The starting design was a 126-residue nanobody set against a carboxymuconolactone decarboxylase-like domain-containing protein from Planctomycetota. All structures and binding effects described here were computed, and none was measured.

Target sequence: MARRRGRCVCHNAIFDPSDSRRGDNMIPKRYRQMHADHPEYMRAYEDLGKAARESGPLNDREVALVKLAISLGAGLEGAAHSHCRKALEAGCTPDDLRHVAMLSAPTIGFPTMMRAKSWVEDVIDPKPE

Starting nanobody: EVQLVESGGGVVQPGGSLRLSCAASGFAISSGAAYWYRQAAGIERELIASIAVNAPPYYVDSVKGRFTISRDNSENTMYLQMNSLRAEDTGLYYCAKIEWIDGPDGRPFLYAVLVWGQGTLVTVSS

Backbone model:
């Protein structure tokens, strides 16, 4: 990665919910389409997520890392990308995410861990141009 | 231009206090998680605190109870209040922020990169 001079978005907002293209960097396009097409379904789904979050003592960092681990173990690439982004928003670091992927190997096997690691890297290790 | 600039470092006696500032330009400091790291001589840079949008701040054990991370969105600045400073707190202090960037053409999602400041030196000595 280029140091401070990267050609990243230099405009005002990484996340802006009013801008369908730029404001949705943390919200996948298909997720937003589900809200538009099925608002009651999506509200119920989000309520389930809140109830699950509130059902025990884990703090927000722990919750984010557990949700990432579940997505990696279940082989869900889109969910894994989404939970990487949410974990970073919750204050986890890129190294935390790498560690979650590495921890999976004794449970899901080394080749499956390598796939999981690649999904984490899709979010935190941009390719050179 | 996206930039982070640290300030507020200096020389302080053990037990003293300093407040570090991390001024953001080109993006909103509130747009996601931000971090303080430090690097002592001969040691790899280590995370010491982070602040998130919807979660309480996180602190490593060695600074918990002595350091407080905060941000002021109106000034677009993140702070680290450091109290009860010890000799082992001496080091170069960096702020960092996740920034979401567009990927190459054809890639459907944004990458997360860390944007770093250049650091501010804190020296705790008699």
């Amino acid at each position: 990665m280029a140091r401070r001079r990267g050609r990243c978005v230099c405009h005002n907002a990484i996340f802006d919910p009013s801008d369908s293209r730029r404001g949705d960097n943390m919200i996948p396009k298909r997720y937003r389409q589900m809200h538009a097409d099925h608002p009651e379904y999506m509200r119920a789904y989000e309520d389930l997520g809140k109830a699950a979050r509130e059902s025990g003592p884990l703090n927000d960092r722990e919750v984010a890392l557990v949700k990432l681990a579940i997505s990696l173990g279940a082989g869900l690439e889109g969910a894994a990308h989404s939970h990487c982004r949410k974990a970073l928003e919750a204050g986890c670091t890129p190294d935390d995410l790498r560690h979650v992927a590495m921890l999976s190997a004794p449970t899901i096997g080394f080749p499956t861990m390598m796939r999981a690691k690649s999904w984490v890297e899709d979010v935190i290790d941009p390719k050179p141009e | 231009e996206v930039q982070l600039v640290e300030s507020g470092g200096g020389v302080v006696q053990p037990g003293g206090s300093l407040r570090l500032s991390c001024a953001a330009s080109g993006f909103a400091i509130s747009s996601g998680a931000a971090y303080w790291y430090r690097q002592a001589a001969g040691i790899e840079r280590e995370l010491i605190a982070s602040i998130a949008v919807n979660a309480p701040p996180y602190y490593v054990d060695s600074v918990k109870g002595r350091f407080t991370i905060s941000r002021d969105n109106s000034e677009n600045t993140m702070y680290l209040q450091m109290n009860s400073l010890r000799a082992e707190d001496t080091g170069l202090y960096y702020c960092a922020k996740i920034e979401w960037i567009d990927g190459p053409d054809g890639r459907p999602f944004l990458y997360a990169v860390l944007v770093w400041g250049q650091g501010t030196l804190v020296t705790v000595s008699s």

Numbering runs sequentially along each chain and follows no antibody scheme. The nanobody's Tyr35 (CDR1) and Ser50 (CDR2) hydrogen-bonded to the backbone of a target loop at Cys92 and Gly91, while its Tyr58 lay against target Arg61. In CDR3, Trp100 rested on target Met26, Arg85 and Leu88, and Phe109, Tyr111 and Ala112 met the target between Asp122 and Pro126. This design was the first template, the best design so far, on which each mutant was built and against which it was judged.

Scoring of A52W against the target placed it below the template. Ala52 of CDR2 had nestled against target Ala90, and with tryptophan there the complex could not be modelled reliably. The space that held a methyl group probably had no room for an indole ring.

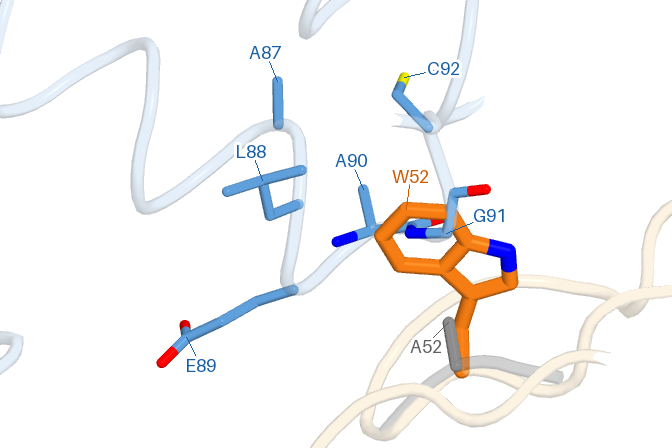
A52W laid onto the template's pose near target Glu89, Ala90 and Gly91, with the old side chain gray, the new one orange and target residues blue. In every panel, a dashed line is a polar contact in that particular model; some don't hold up in repeat predictions, and the text doesn't count them.

The model suggested that V113I left affinity about where it was. Both side chains at this CDR3 position touched target Pro126. The pose shifted and binder Pro104 reached target Glu129, but the extra carbon brought no clear advantage, and valine was kept.

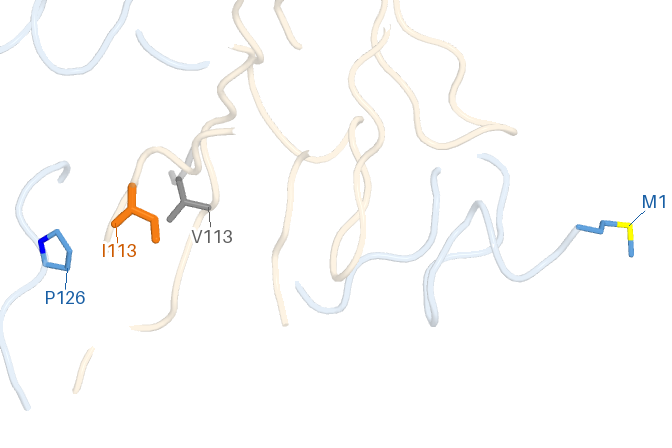
V113I with target Met1 and Pro126.

R107S, when placed in the template, shifted predicted binding unfavorably. Arg107 of CDR3 had no lasting partner on the target, yet the serine mutant had no dependable placement. The contacts did not explain the loss.

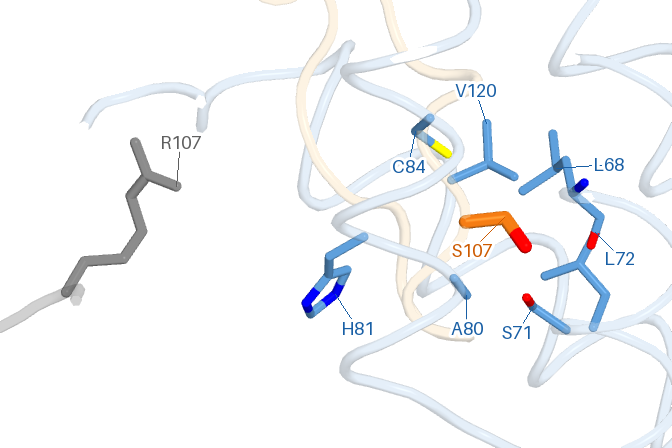
R107S laid onto the template's pose, with target Leu72, His81 and Cys84 among the residues shown.

The binder was next changed by E99Y, and predicted binding was impaired. Glu99 of CDR3 had leaned on target Val9, whereas the mutant's position on the target was uncertain. An aromatic ring might seem a good match for valine, but its bulk or the loss of charge may have outweighed that.

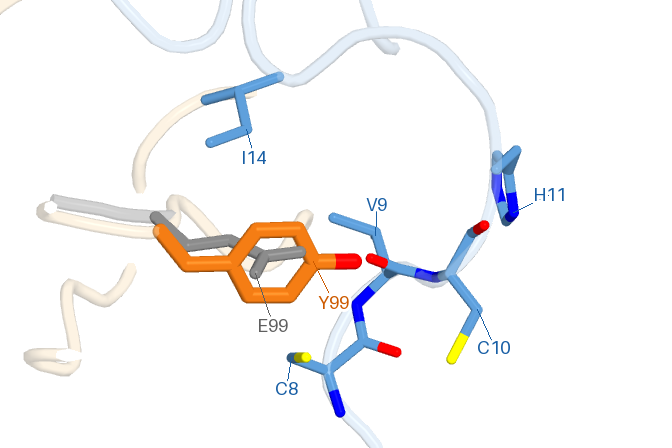
E99Y laid onto the template's pose near target Cys8, Val9 and Cys10.

N54P in the binder was expected to lower affinity. Asn54 of CDR2 had only grazed target Asp60, and the mutant gave no trustworthy complex. Proline restricts the backbone and removes an amide hydrogen, so the cost may have lain in the shape of the loop.

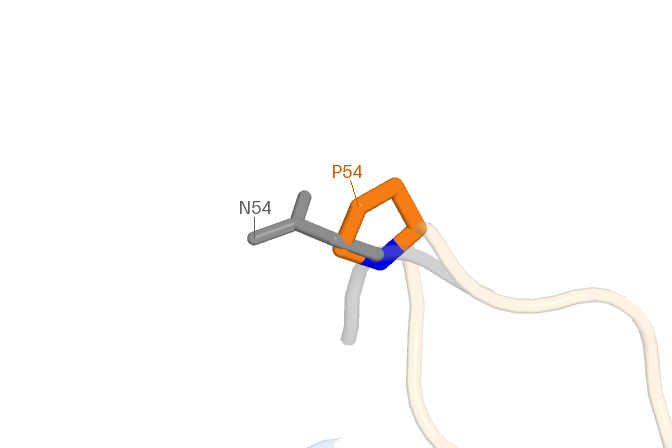
N54P laid onto the template's pose, with no target residue near enough to draw.

The computed ranking put L114M about level with the template. Methionine covered target Pro94 as the binder's leucine had, and in the shifted pose binder Ser50 closed against target Gly91. Either hydrophobic side chain seemed to serve, and Leu114 stayed.

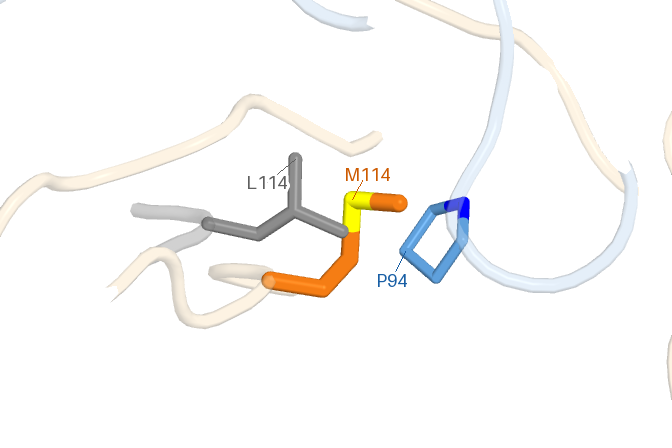
L114M beside target Pro94.

The model suggested that D102R left affinity higher than before. Asp102 of CDR3 had made no steady contact, and the arginine, in an adjusted pose, merely brushed target Ala13. So light a touch hardly explained the gain, although the reversed charge may have suited the wider surroundings. This mutant became the template.

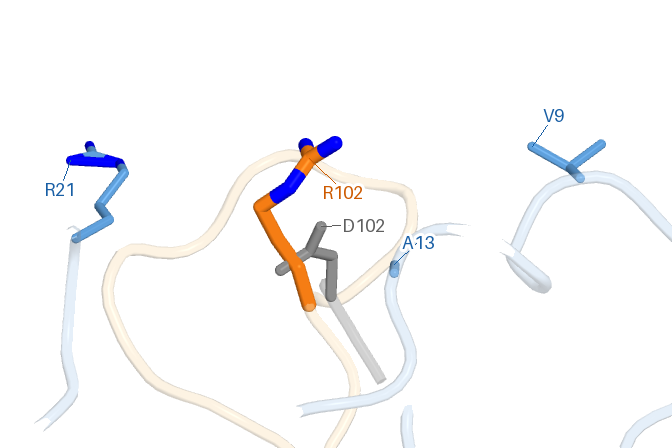
D102R with target Val9, Ala13 and Arg21.

S50E, placed in the new template, shifted predicted binding sharply for the worse. The binder's Ser50 had hydrogen-bonded to the backbone of target Gly91, and the mutant could not be placed with confidence. Glutamate is longer, charged and normally unable to donate a hydrogen bond, which probably made it a poor fit so close to the target loop.

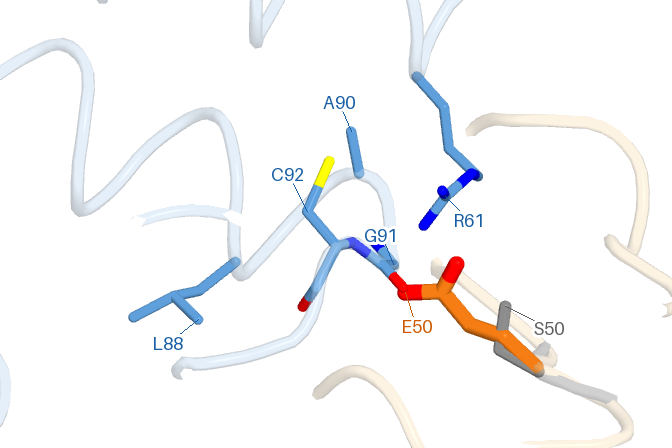
S50E laid onto the template's pose near target Arg61, Gly91 and Cys92.

The binder was then changed by Y58E, and a large predicted impairment followed. Tyr58 of CDR2 had lain along target Arg61, but no reliable arrangement emerged with glutamate. A salt bridge might have been anticipated, yet this arginine was apparently better served by a broad ring than by an opposite charge.

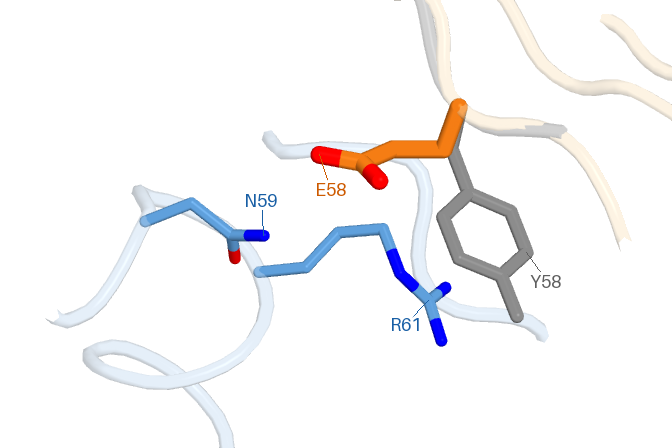
Y58E laid onto the template's pose near target Asn59 and Arg61.

I101V was expected to leave affinity essentially intact. Ile101 of CDR3 had skimmed target Pro126, and after a shift in pose the valine skimmed target Ala13, while binder Trp100 lost touch with target Val123. One marginal contact had replaced another at the swapped position, and the template was unchanged.

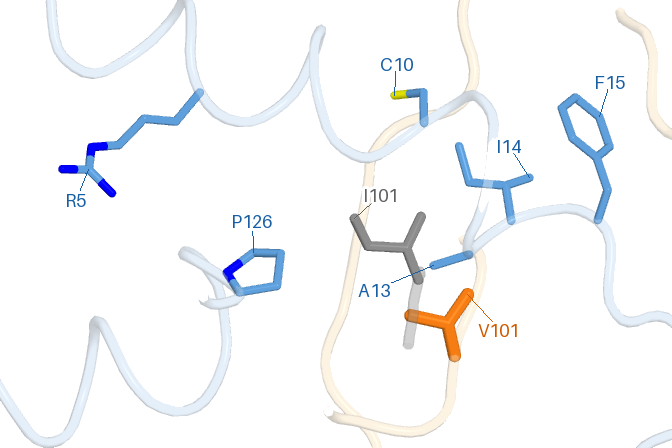
I101V with target Ala13, Ile14, Phe15 and Pro126.

Scoring of A112V placed it far below the template. Ala112 of CDR3 had formed a main-chain hydrogen bond with the main chain of target Val123, and the mutant had no convincing docked position. Such a bond needs the two chains to approach closely, which a branched side chain may have prevented.

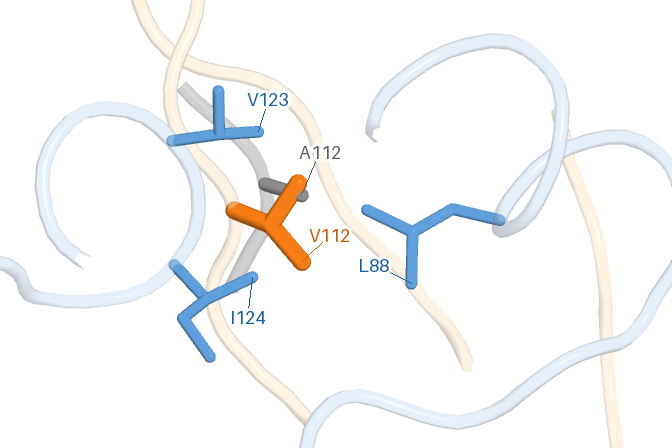
A112V with target Leu88, Val123 and Ile124.

The model suggested that I101R and G103Y together left affinity far higher than before. In CDR3, Arg101 gave up the isoleucine's faint contact with target Pro126 and found no steady partner. Gly103 had had none either, but Tyr103 hydrogen-bonded to the backbone of target Asp122 and lay against target Pro126 and Pro128.

As the pose moved, binder Phe109 and Tyr111 gained contact with target Val123, and binder Leu110 exchanged target Arg22 for Met26. Binder Ile98 left target Pro94, and binder Tyr111 left target Asp122. Aromatic rings stack well on prolines, making the tyrosine a plausible contributor, but neither swap was tested alone. Both were carried into the template.

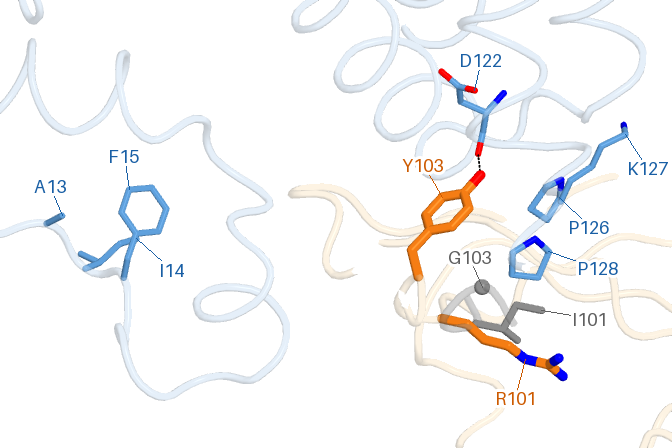
I101R and G103Y with target Ala13, Phe15, Asp122, Pro126 and Pro128.

A52T and Y103I, when placed together in this template, shifted predicted binding very unfavorably. Binder Thr52 still met target Ala90, as alanine had. Binder Ile103, however, lost the hydrogen bond to target Asp122 and the contact with Pro128, and scarcely reached Pro126. In the altered pose, binder Pro104 also parted from target Pro128. These losses were consistent with a need for the tyrosine's ring and hydroxyl, though crowding by threonine could not be excluded.

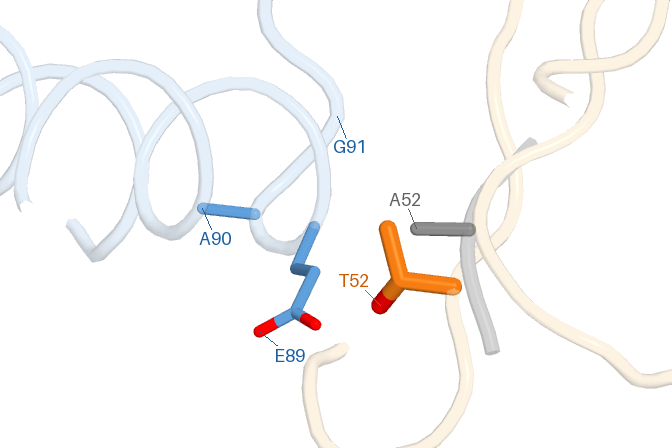
A52T with target Glu89, Ala90 and Gly91.

The binder was changed by Y35R, and predicted binding was severely impaired. The arginine kept the hydrogen bond to the backbone of target Cys92 and added one to that of Leu88, but lost the ring's packing against target Gly91 and Thr93. The pose shifted, separating binder Ser50 from its hydrogen-bond partner, target Gly91, and binder Ala52 and Phe109 from target Ala90 and Val123. The added bond apparently could not replace a ring that helped seat the nanobody.

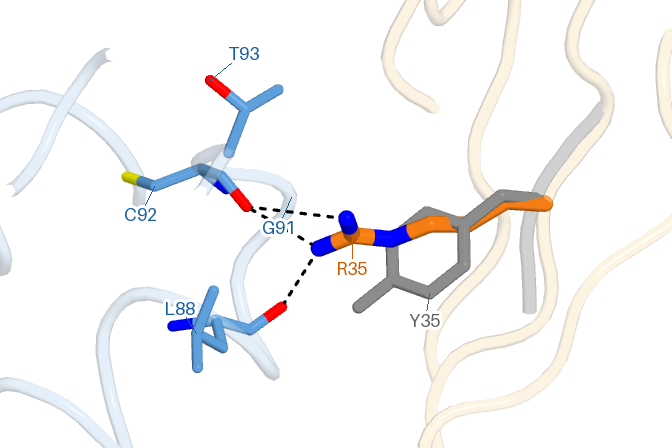
Y35R with target Leu88, Gly91, Cys92 and Thr93, the old binder laid onto the new pose.

A55G in the binder was expected to raise affinity. Ala55 of CDR2 had only lightly touched target Asp60, and glycine made no lasting contact, but in the new pose binder Val53 settled against target Glu89. Glycine's backbone freedom may have let the loop fit more closely. The swap joined the template.

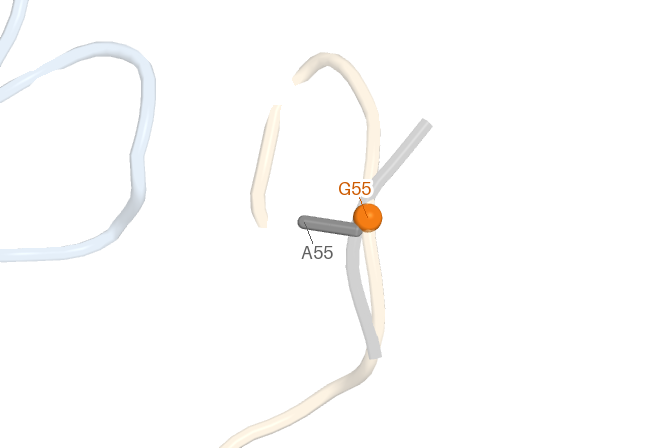
A55G with the old binder laid onto the new pose and no target residue near enough to draw.

The computed ranking put Y111W below the template. Tyr111 of CDR3 had spanned target Val123, Pro126 and Pro128, whereas tryptophan, in a shifted pose, missed Pro128. The larger ring seemed to match this surface less well, and tyrosine was retained.

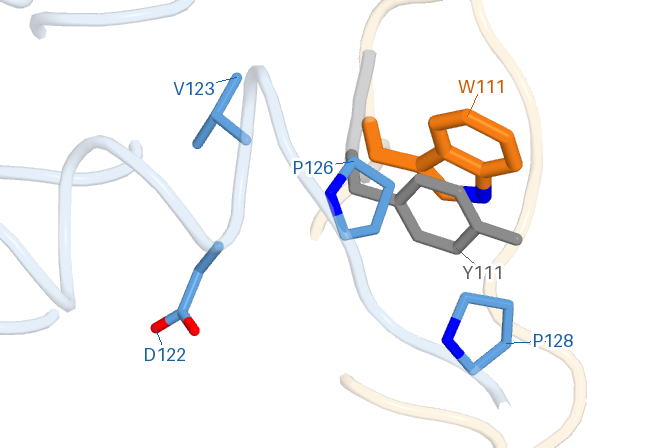
Y111W with target Asp122, Val123, Pro126 and Pro128.

The best design of the series carried A55G, I101R, D102R and G103Y. Its predicted binding ranked far above that of the start, and its interface was modelled with confidence.

Final nanobody: EVQLVESGGGVVQPGGSLRLSCAASGFAISSGAAYWYRQAAGIERELIASIAVNGPPYYVDSVKGRFTISRDNSENTMYLQMNSLRAEDTGLYYCAKIEWRRYPDGRPFLYAVLVWGQGTLVTVSS

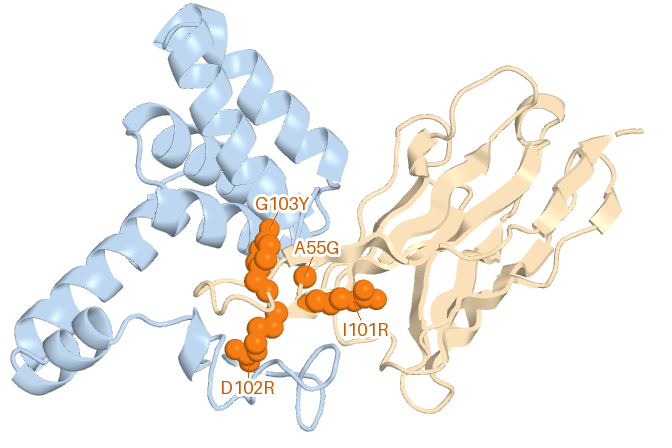
The whole final complex, with the target pale blue, the binder pale orange and the side chains that differ from the start as orange spheres.

The predictions favored a binder that held two regions of this target. Around target Glu89 to Thr93, they favored hydrogen bonds to the backbone, supplied by the binder's Tyr35, its small Ser50 and the main chain of its Val53. Nearby, they preferred a compact residue at binder position 52, glycine at 55, and an aromatic ring at 58 to face target Arg61.

Along target Asp122 to Pro128, they favored binder tyrosines at 103 and 111 against the prolines, and a small residue at 112 for main-chain pairing with target Val123, although the evidence for Tyr103 came only from paired swaps. The binder's Ile98, Trp100, Phe109 and Leu110 added hydrophobic contact but were never varied. Arginine was preferred to aspartate at binder position 102, and conservative swaps at 101, 113 and 114 made little difference. The changes to avoid in the binder, by these predictions, were added bulk at 52, 111 or 112, charged replacements at 35, 50 or 58, proline at 54, tyrosine at 99 and serine at 107.